# Side-chain edits in a minibinder against aminoglycoside 6'-N-acetyltransferase

The target was aminoglycoside 6'-N-acetyltransferase, a bacterial enzyme that inactivates aminoglycoside antibiotics by acetylating them. The site comprised one face of a helix, the loop leading into it and the neighbouring strands. The binder was an 85-residue miniprotein.

Target sequence: MELTGDRVLLRPTADGDAEILDRVVREPEVAAWWSPPPTGYQDKLAIVFDGEVIGAIQYGEETDPQFRRAGIDIFLTTRLRGRGLGADAVRTLARWLVRERGHHRLTIDPAAANTSAIRCYGKVGFKPVGVMRAYWHNAHSGAWEDGLLMDLLAHELT

Starting binder sequence: MIYQFDYKGYTLFIAPDDPDFLFVRNKDSEAAMITKEDLSKEGEGLELLEKIQEELRKGNITLSDEKLAKLVEKLVEVIEKILSQ

Predicted structure:
Amino acid sequence: MELTGDRVLLRPTADGDAEILDRVVREPEVAAWWSPPPTGYQDKLAIVFDGEVIGAIQYGEETDPQFRRAGIDIFLTTRLRGRGLGADAVRTLARWLVRERGHHRLTIDPAAANTSAIRCYGKVGFKPVGVMRAYWHNAHSGAWEDGLLMDLLAHELT
Amino acid sequence: MIYQFDYKGYTLFIAPDDPDFLFVRNKDSEAAMITKEDLSKEGEGLELLEKIQEELRKGNITLSDEKLAKLVEKLVEVIEKILSQ
């Protein structure tokens, strides 16, 4: 499965991607919000720009039909920030989740302190629902820190 | 850090450490990201956001603070004008 955005390509991760993604996730400003996943990257899509793997994106689905939704999670190299690549990746996956997987509602839940990511998701059309107190454990501070729940309805996706 | 304020049917999300960050949700669950450009076009909008951010950085973080409450009230008035356009 490959998904083509305006500028990025999303594809299943390959074995050679893990070393690249480990380097990206260890960048200080990425590591502030992400840890290397203990199970590797095989459940994620690689974000490819200009032939280069620059990050990873994943989705999770609630399978209970009464509570159906899909959530998105993403990290991206800081080297290419400010170019709209994160928004393009999120929008690309969101479109597929709506159009091909039939989801009516998508969510994303960044750390509340990560305002650059929150603004990026706002450009896609995600809207804040509310602050989730003590939502995630930040290993750097040793504390439980807030997240921001954001959502997007299918008809709001552009 | 993001602070959430409920005032007269609006919920505002403001980040004191990001000068361009403002999201709003109204009582009808309509939501918008309010840009610096949007605020610069309406009265004192940008100045109001900056003053609120200064109060938040000082630790004045609840609407029981009269100065913060008045600034939030004025910002909501600006937001209402922006959203009505």
């Amino acid at each position: 499965m490959e998904l083509t955005g305006d500028r990025v390509l999303l594809r299943p991760t390959a074995d050679g991607d893990a070393e690249i993604l480990d380097r990206v996730v260890r960048e200080p400003e990425v590591a502030a919000w992400w840890s290397p996943p203990p199970t590797g990257y095989q459940d994620k899509l690689a974000i490819v720009f200009d032939g280069e793997v620059i990050g990873a994106i994943q989705y999770g689905e609630e399978t209970d039909p009464q509570f159906r939704r899909a959530g998105i999670d993403i990290f991206l190299t800081t080297r290419l920030r400010g170019r709209g690549l994160g928004a393009d990746a999120v929008r690309t996956l969101a479109r597929w989740l709506v159009r091909e997987r039939g989801h009516h509602r998508l969510t994303i839940d960044p750390a509340a302190a990560n305002t650059s990511a929150i603004r990026c998701y706002g450009k896609v059309g995600f809207k804040p629902v509310g602050v989730m107190r003590a939502y995630w454990h930040n290993a750097h501070s040793g504390a439980w820190e807030d997240g921001l729940l954001m959502d997007l309805l299918a008809h709001e996706l552009t | 850090m993001i602070y959430q304020f409920d005032y007269k049917g609006y919920t505002l999300f403001i980040a004191p450490d990001d000068p361009d960050f403002l999201f709003v949700r109204n009582k009808d669950s309509e939501a918008a990201m309010i840009t610096k450009e949007d605020l610069s076009k309406e009265g004192e909008g940008l100045e109001l956001l900056e003053k609120i951010q200064e109060e938040l950085r000082k630790g004045n973080i609840t609407l029981s603070d009269e100065k913060l409450a008045k600034l939030v009230e004025k910002l909501v008035e600006v937001i209402e004008k922006i959203l009505s356009q």

Every structure and every effect on binding described here came from computation rather than experiment.

On the target, Ala112 and Ala113 lay in the loop, and the helix presented Thr115, Ile118, Arg119, Gly122 and Lys123. The strands contributed the stretch from Lys127 to Val131, along with Leu148 and Met150. The site thus mixed nonpolar surface with positive charge. Each variant carried a single edit and was compared with the working design, the best design up to that point, which at first was the starting binder.

1. The complex formed by the target and the binder bearing Asp18 to Pro was predicted to be looser than with the working design. Asp18, in a binder loop, had formed a salt bridge with target Arg119 and had both touched and hydrogen-bonded to target Thr115. The variant could not be placed reliably on the target. Proline has no charge or side-chain hydrogen-bonding group, and it restricts the backbone, so lost polar contacts, a distorted loop or both may have been responsible. Asp18 was retained.

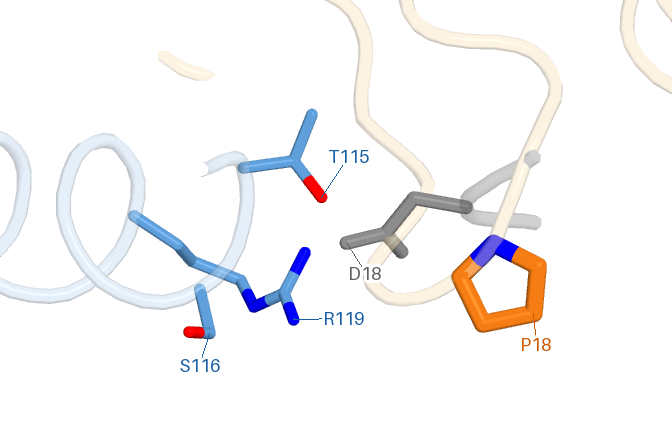
Asp18 to Pro is laid onto the earlier design's pose, with the old side chain in gray, the new one in orange, and target Thr115, Ser116 and Arg119 in blue. In every panel, a dashed line is a polar contact in that particular model; some don't hold up in repeat predictions, and the text doesn't count them.

2. When the binder took on Arg25 to Tyr, its modelled engagement with the target was impaired. From the binder's third strand, Arg25 had donated a hydrogen bond to the backbone of target Pro128 and formed a salt bridge with target Asp151. No dependable binding arrangement emerged with tyrosine. A rigid, neutral ring was probably a poor substitute for a flexible chain ending in a charged group of hydrogen-bond donors. The edit was dropped.

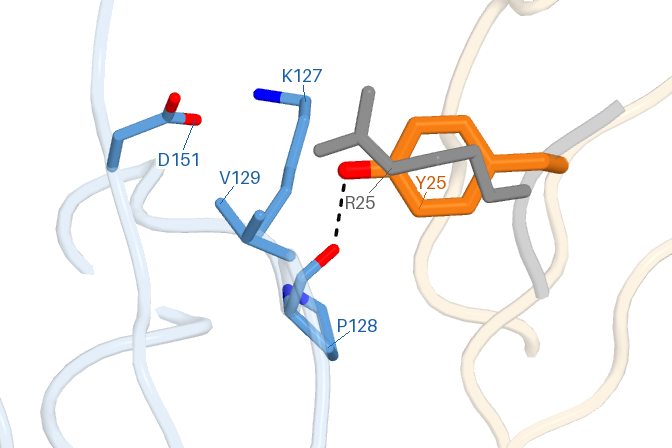
Arg25 to Tyr is shown beside target Lys127, Pro128, Val129 and Asp151.

3. The Ala31 to Ile variant was assessed next, and its predicted binding was about on par with that of the working design. Ala31, on the binder's fourth strand, had rested against target Lys127. Isoleucine kept that contact, reached target Pro128 and gained a backbone hydrogen bond to Lys127. Elsewhere, binder Met1 settled against target Ala112 and Ala113, and binder Ile2 exchanged its packing against Ala112 for a backbone hydrogen bond, while binder Asp18 lost touch with target Thr115. The gains and losses may have cancelled, and alanine stayed.

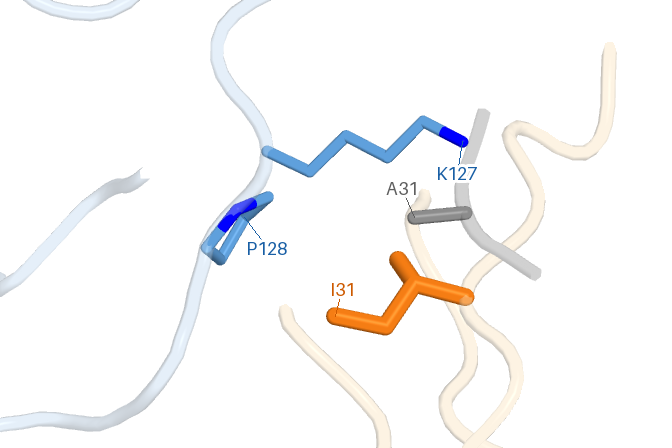
Ala31 to Ile is shown with target Lys127 and Pro128.

4. Benchmarked against the working design, the Phe13 to Leu variant ranked about equally for predicted binding. Phe13, on the binder's second strand, had covered target Pro128, Gly130 and Leu148. The smaller leucine still met Pro128 and Leu148 but no longer reached Gly130. In addition, binder Arg25 came to lie against Pro128, and binder Phe23 lost contact with target Gly122. A branched nonpolar side chain apparently served this patch about as well as an aromatic ring. With no advantage to the edit, Phe13 remained.

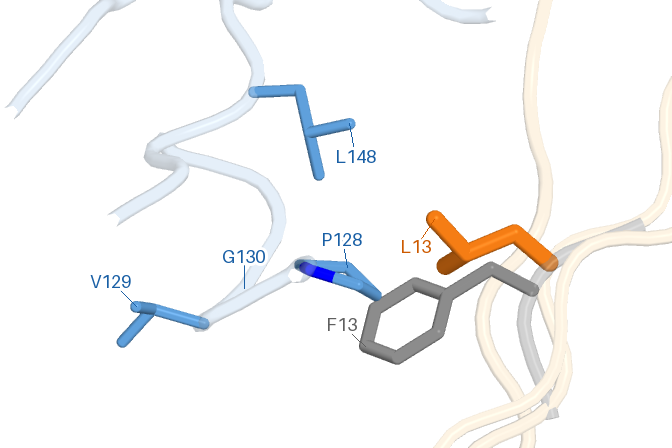
Phe13 to Leu is shown against target Pro128, Val129, Gly130 and Leu148.

5. With Phe13 to Met, the complex was predicted to be looser than that of the working design. The ring's contacts with target Pro128, Gly130 and Leu148 gave way to a model too uncertain to interpret. Since leucine had been tolerated at this position, nonpolar character alone did not seem sufficient. Methionine is unbranched and more flexible, and it may have offered a less well-defined packing surface than either phenylalanine or leucine. The edit was set aside.

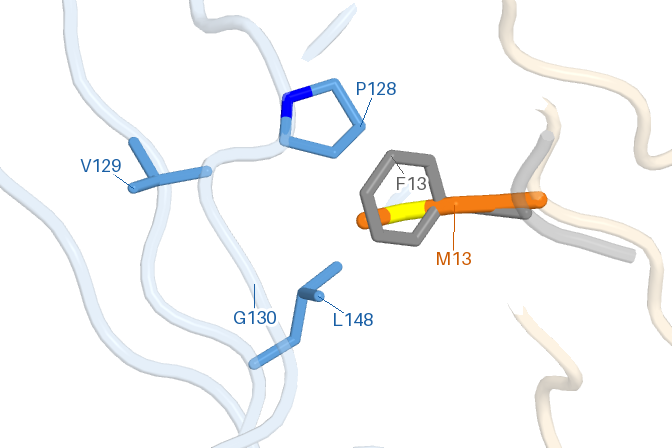
Phe13 to Met is shown with target Pro128, Val129, Gly130 and Leu148.

6. When the binder took on Met33 to Arg, its computed engagement with the target was roughly preserved. Met33, on the fourth strand, had leaned on target Arg119, whereas the new arginine found no lasting partner, perhaps because it faced a helix of like charge. Binder Met1 and Ile2 rearranged against the target loop as in variant 3, while target Thr115 lost its hydrogen bond with binder Asp18 and its contact with binder Phe21. Either the methionine contact contributed little here or the other shifts compensated. Met33 was kept.

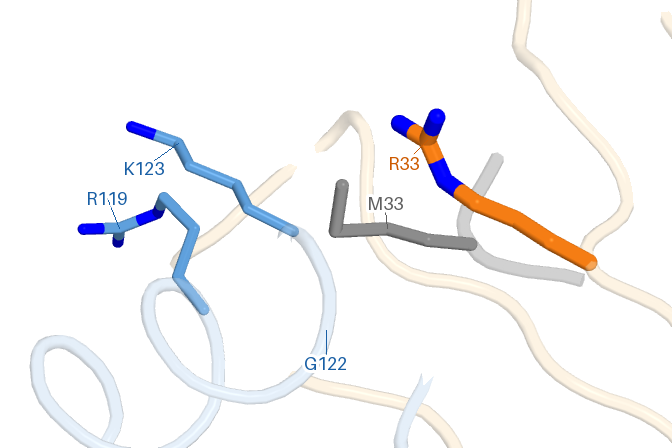
Met33 to Arg is shown near target Arg119, Gly122 and Lys123.

7. For the Arg25 to Trp variant, predicted binding was weaker than that of the working design. The edit removed the side chain that had bonded to the backbone of target Pro128 and paired with target Asp151, and the binder had no well-defined position in the resulting model. Tryptophan, like tyrosine, can donate a hydrogen bond, but only from a bulky, rigid ring. Together the two variants suggested that this strand position favored arginine's reach, flexibility or charge. Arg25 again stayed.

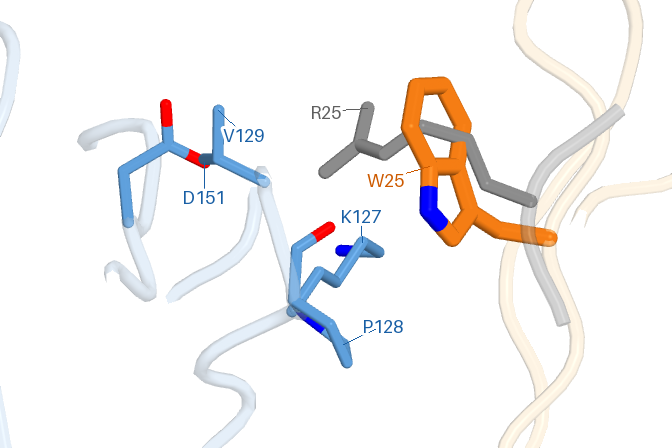
Arg25 to Trp is shown alongside target Lys127, Pro128, Val129 and Asp151.

8. Set against the working design, the Phe21 to Arg variant ranked lower for predicted binding. Phe21, on the binder's third strand, had pressed against Thr115 and Ile118 of the target helix. No trustworthy complex was obtained with arginine. The edit probably both removed nonpolar cover from Ile118 and brought a positive charge close to target Arg119 and Lys123. It was not carried forward.

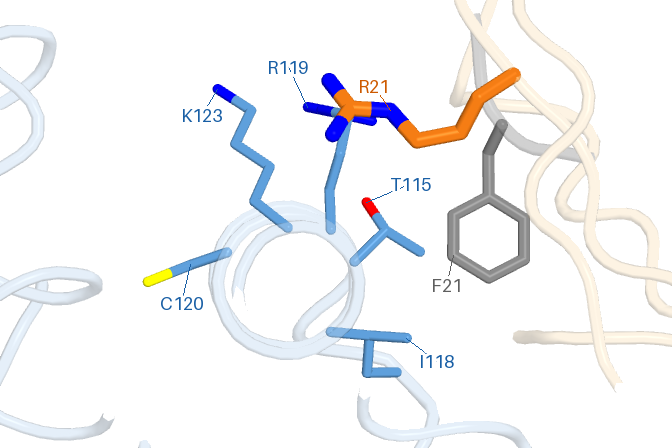
Phe21 to Arg is laid onto the earlier design's pose, near target Thr115, Ile118, Arg119 and Lys123.

9. The complex formed by the target and the binder bearing Ala32 to Phe was predicted to be tighter than with the working design. Ala32, on the fourth strand, had made no persistent contact with the target, and phenylalanine only grazed target Lys127. Binder Met1 gained contact with target Ala112 and Ala113, and the backbones of binder Ile2 and target Ala112 formed a hydrogen bond, while binder Asp18 and Phe21 parted from target Thr115. Similar shifts had brought no net benefit in variants 3 and 6, so the contacts did not clearly explain the gain. One possibility was that phenylalanine, which suits a strand better than alanine does, steadied the binder's sheet. The edit entered the working design.

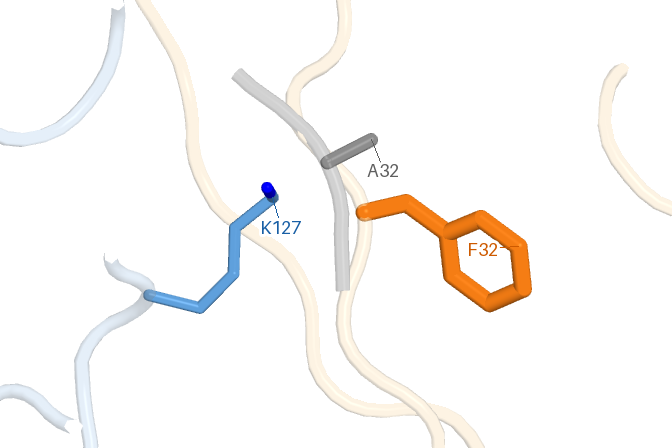
Ala32 to Phe is shown with target Lys127.

10. When the binder took on Asp20 to Tyr, its predicted engagement with the target was severely impaired. Asp20, in a binder loop, had only brushed target Arg119, and the variant could not be positioned with any certainty. So slight a contact did not account for so large a loss. The aspartate may have complemented the positively charged helix from a distance or shaped the turn before the third strand, and a large neutral ring would fill either role poorly. Asp20 was retained.

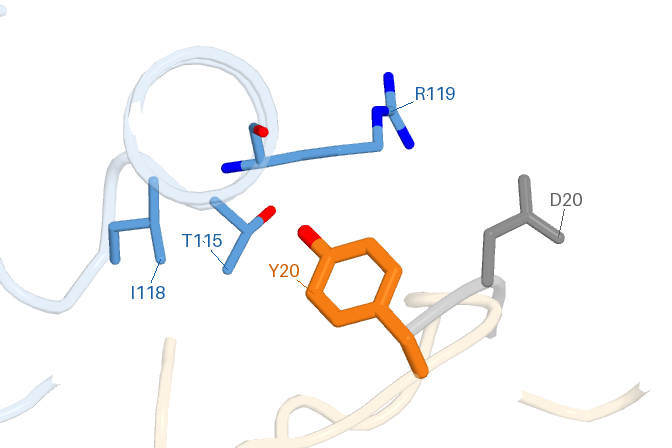
Asp20 to Tyr is laid onto the earlier design's pose, with target Thr115, Ile118 and Arg119.

11. The Phe21 to Trp variant showed computed binding about on par with that of the working design. In that design, binder Phe21 lay against target Ile118 and Arg119. Tryptophan kept the Arg119 contact but traded Ile118 for target Lys123, farther along the helix. Aromatic rings can lie along the long side chains of arginine and lysine, so the exchange was plausibly an even one. Taken with variant 8, this suggested that the position tolerated extra bulk more readily than positive charge. Phe21 stayed.

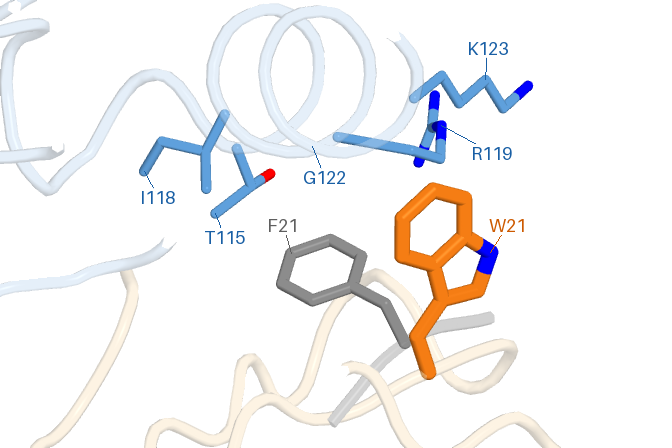
Phe21 to Trp is shown beside target Thr115, Ile118, Arg119, Gly122 and Lys123.

12. Benchmarked against the working design, the Ser29 to Gly variant ranked higher for predicted binding. Neither residue at this fourth-strand position was in sustained contact with the target. Elsewhere, binder Met33 regained contact with target Arg119, and binder Arg25 lost its salt bridge with target Asp151, which therefore appeared dispensable. The benefit was probably indirect: glycine allows backbone angles that other residues resist, and it may have let the strand settle differently. Gly29 joined Phe32 in the working design.

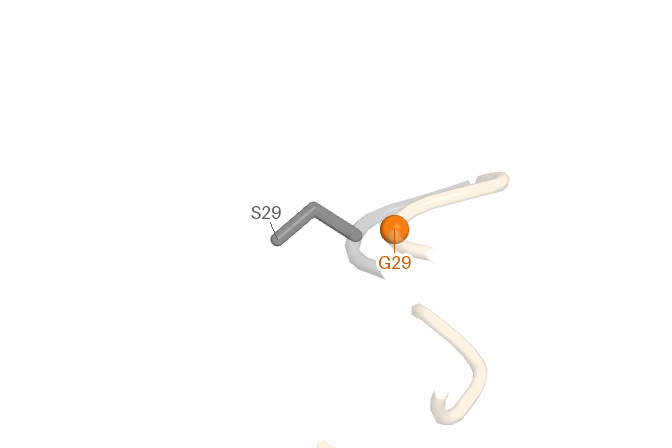
Ser29 to Gly is shown with no target residue close enough to be drawn.

13. The binder bearing Met1 to Gln was expected to form a looser complex than the working design. At the binder's N-terminus, Met1 had covered target Ala112 and Ala113. Glutamine still touched Ala112 and formed a hydrogen bond with target Asp146, but it gave up Ala113. Binder Phe21 also separated from target Ile118, as did binder Met33 from target Arg119. A surface hydrogen bond must compete with water, and this one probably could not repay the lost packing. Met1 was kept.

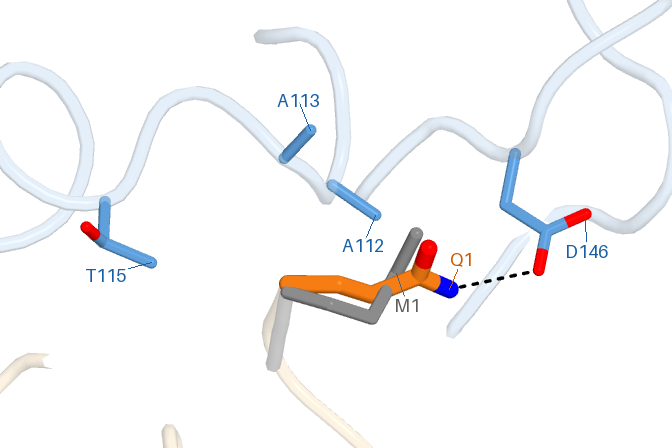
Met1 to Gln is shown with target Ala112, Ala113, Thr115 and Asp146.

14. Once the binder carried Asp17 to Leu, its modelled engagement with the target was greatly impaired. From a binder loop, Asp17 had sat against target Thr115 and hydrogen-bonded to it. Leucine, whose side chain cannot pair with a hydroxyl group, made no stable contact. Binder Ile2 and Asp18 moved onto Thr115, the latter with a hydrogen bond, but this did not rescue the variant. Binder Met1 left target Ala112, and Ile2 lost both its backbone bond to Ala112 and its contact with target Ile118. Asp17 thus seemed to help align this whole end of the interface, and it was retained.

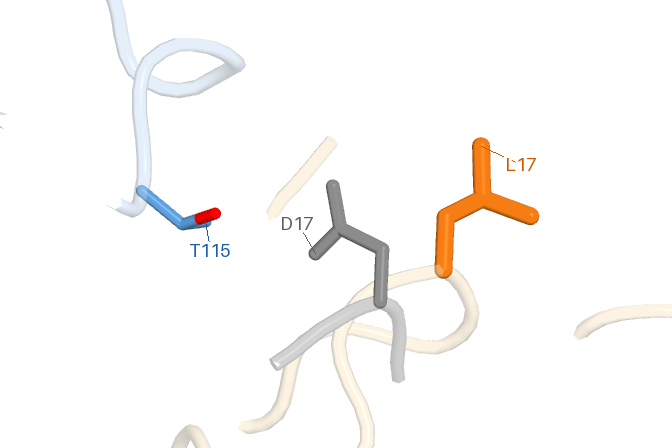
Asp17 to Leu is shown next to target Thr115.

15. The Pro16 to Ser variant was assessed, and its predicted binding was stronger than that of the working design. Neither proline nor serine at this loop position touched the target consistently. Binder Ile2 shifted its packing from target Ala112 to Thr115, and binder Met33 gained contact with target Lys123. Releasing proline's backbone constraint may have eased the fit of the loop carrying binder Asp17 and Asp18, although the contacts did not establish this. The edit was adopted.

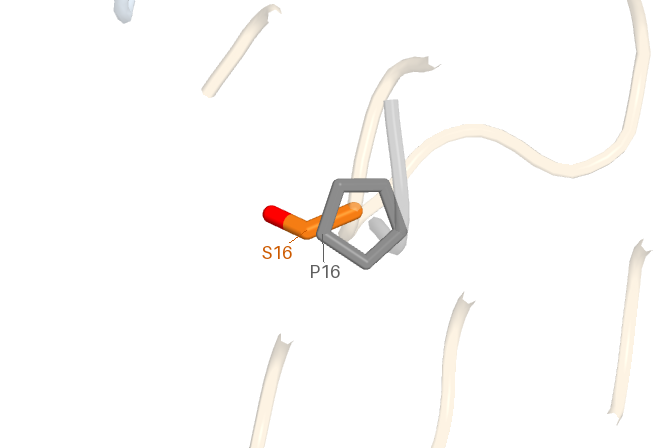
Pro16 to Ser is shown without target residues, none being near enough to draw.

Variant 15 was the best design overall. It combined Ala32 to Phe, Ser29 to Gly and Pro16 to Ser, ranked far above the starting binder for predicted binding, and had a confidently modelled interface.

Final binder sequence: MIYQFDYKGYTLFIASDDPDFLFVRNKDGEAFMITKEDLSKEGEGLELLEKIQEELRKGNITLSDEKLAKLVEKLVEVIEKILSQ

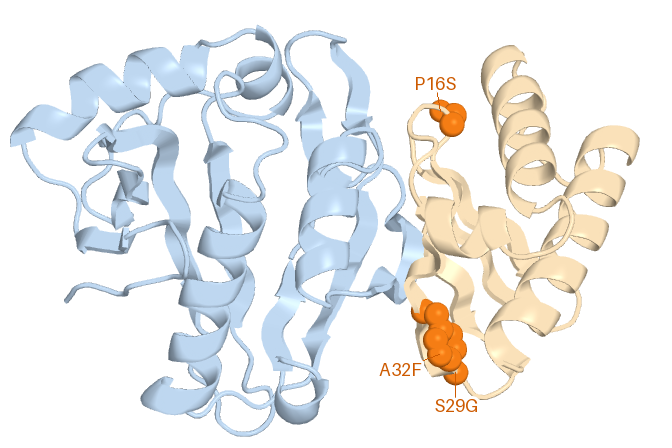
The whole final complex is shown with the target in pale blue, the binder in pale orange and the side chains that differ from the start as orange spheres.

The predictions favored a binder that laid nonpolar side chains across the target's helix and strands. In the final model, binder Phe13 covered target Pro128, Gly130 and Leu148. Leucine was an acceptable replacement there, but methionine was not. Binder position 21, facing target Ile118 and Arg119, accepted phenylalanine or tryptophan and fared worse with arginine. Binder Phe23 spanned target Ile118, Gly122, Lys127, Pro128 and Met150, although its importance was never tested by an edit. At the margins, methionine was preferred to glutamine at binder position 1, against target Ala112 and Ala113, while binder positions 31 and 33 each tolerated the one substitute tried.

Around this surface, the predictions favored particular polar side chains on the binder: Asp17 for target Thr115, Asp18 for target Arg119, Asp20 near that same arginine, and Arg25 for the backbone of target Pro128. The changes to avoid most were leucine at 17 and tyrosine at 20, and proline at 18 and large aromatic rings at 25 were also disfavored. The predicted gains all came from positions with little or no target contact. The favored binder therefore kept its nonpolar face, acidic loop and Arg25, and supported them with serine at 16, glycine at 29 and phenylalanine at 32.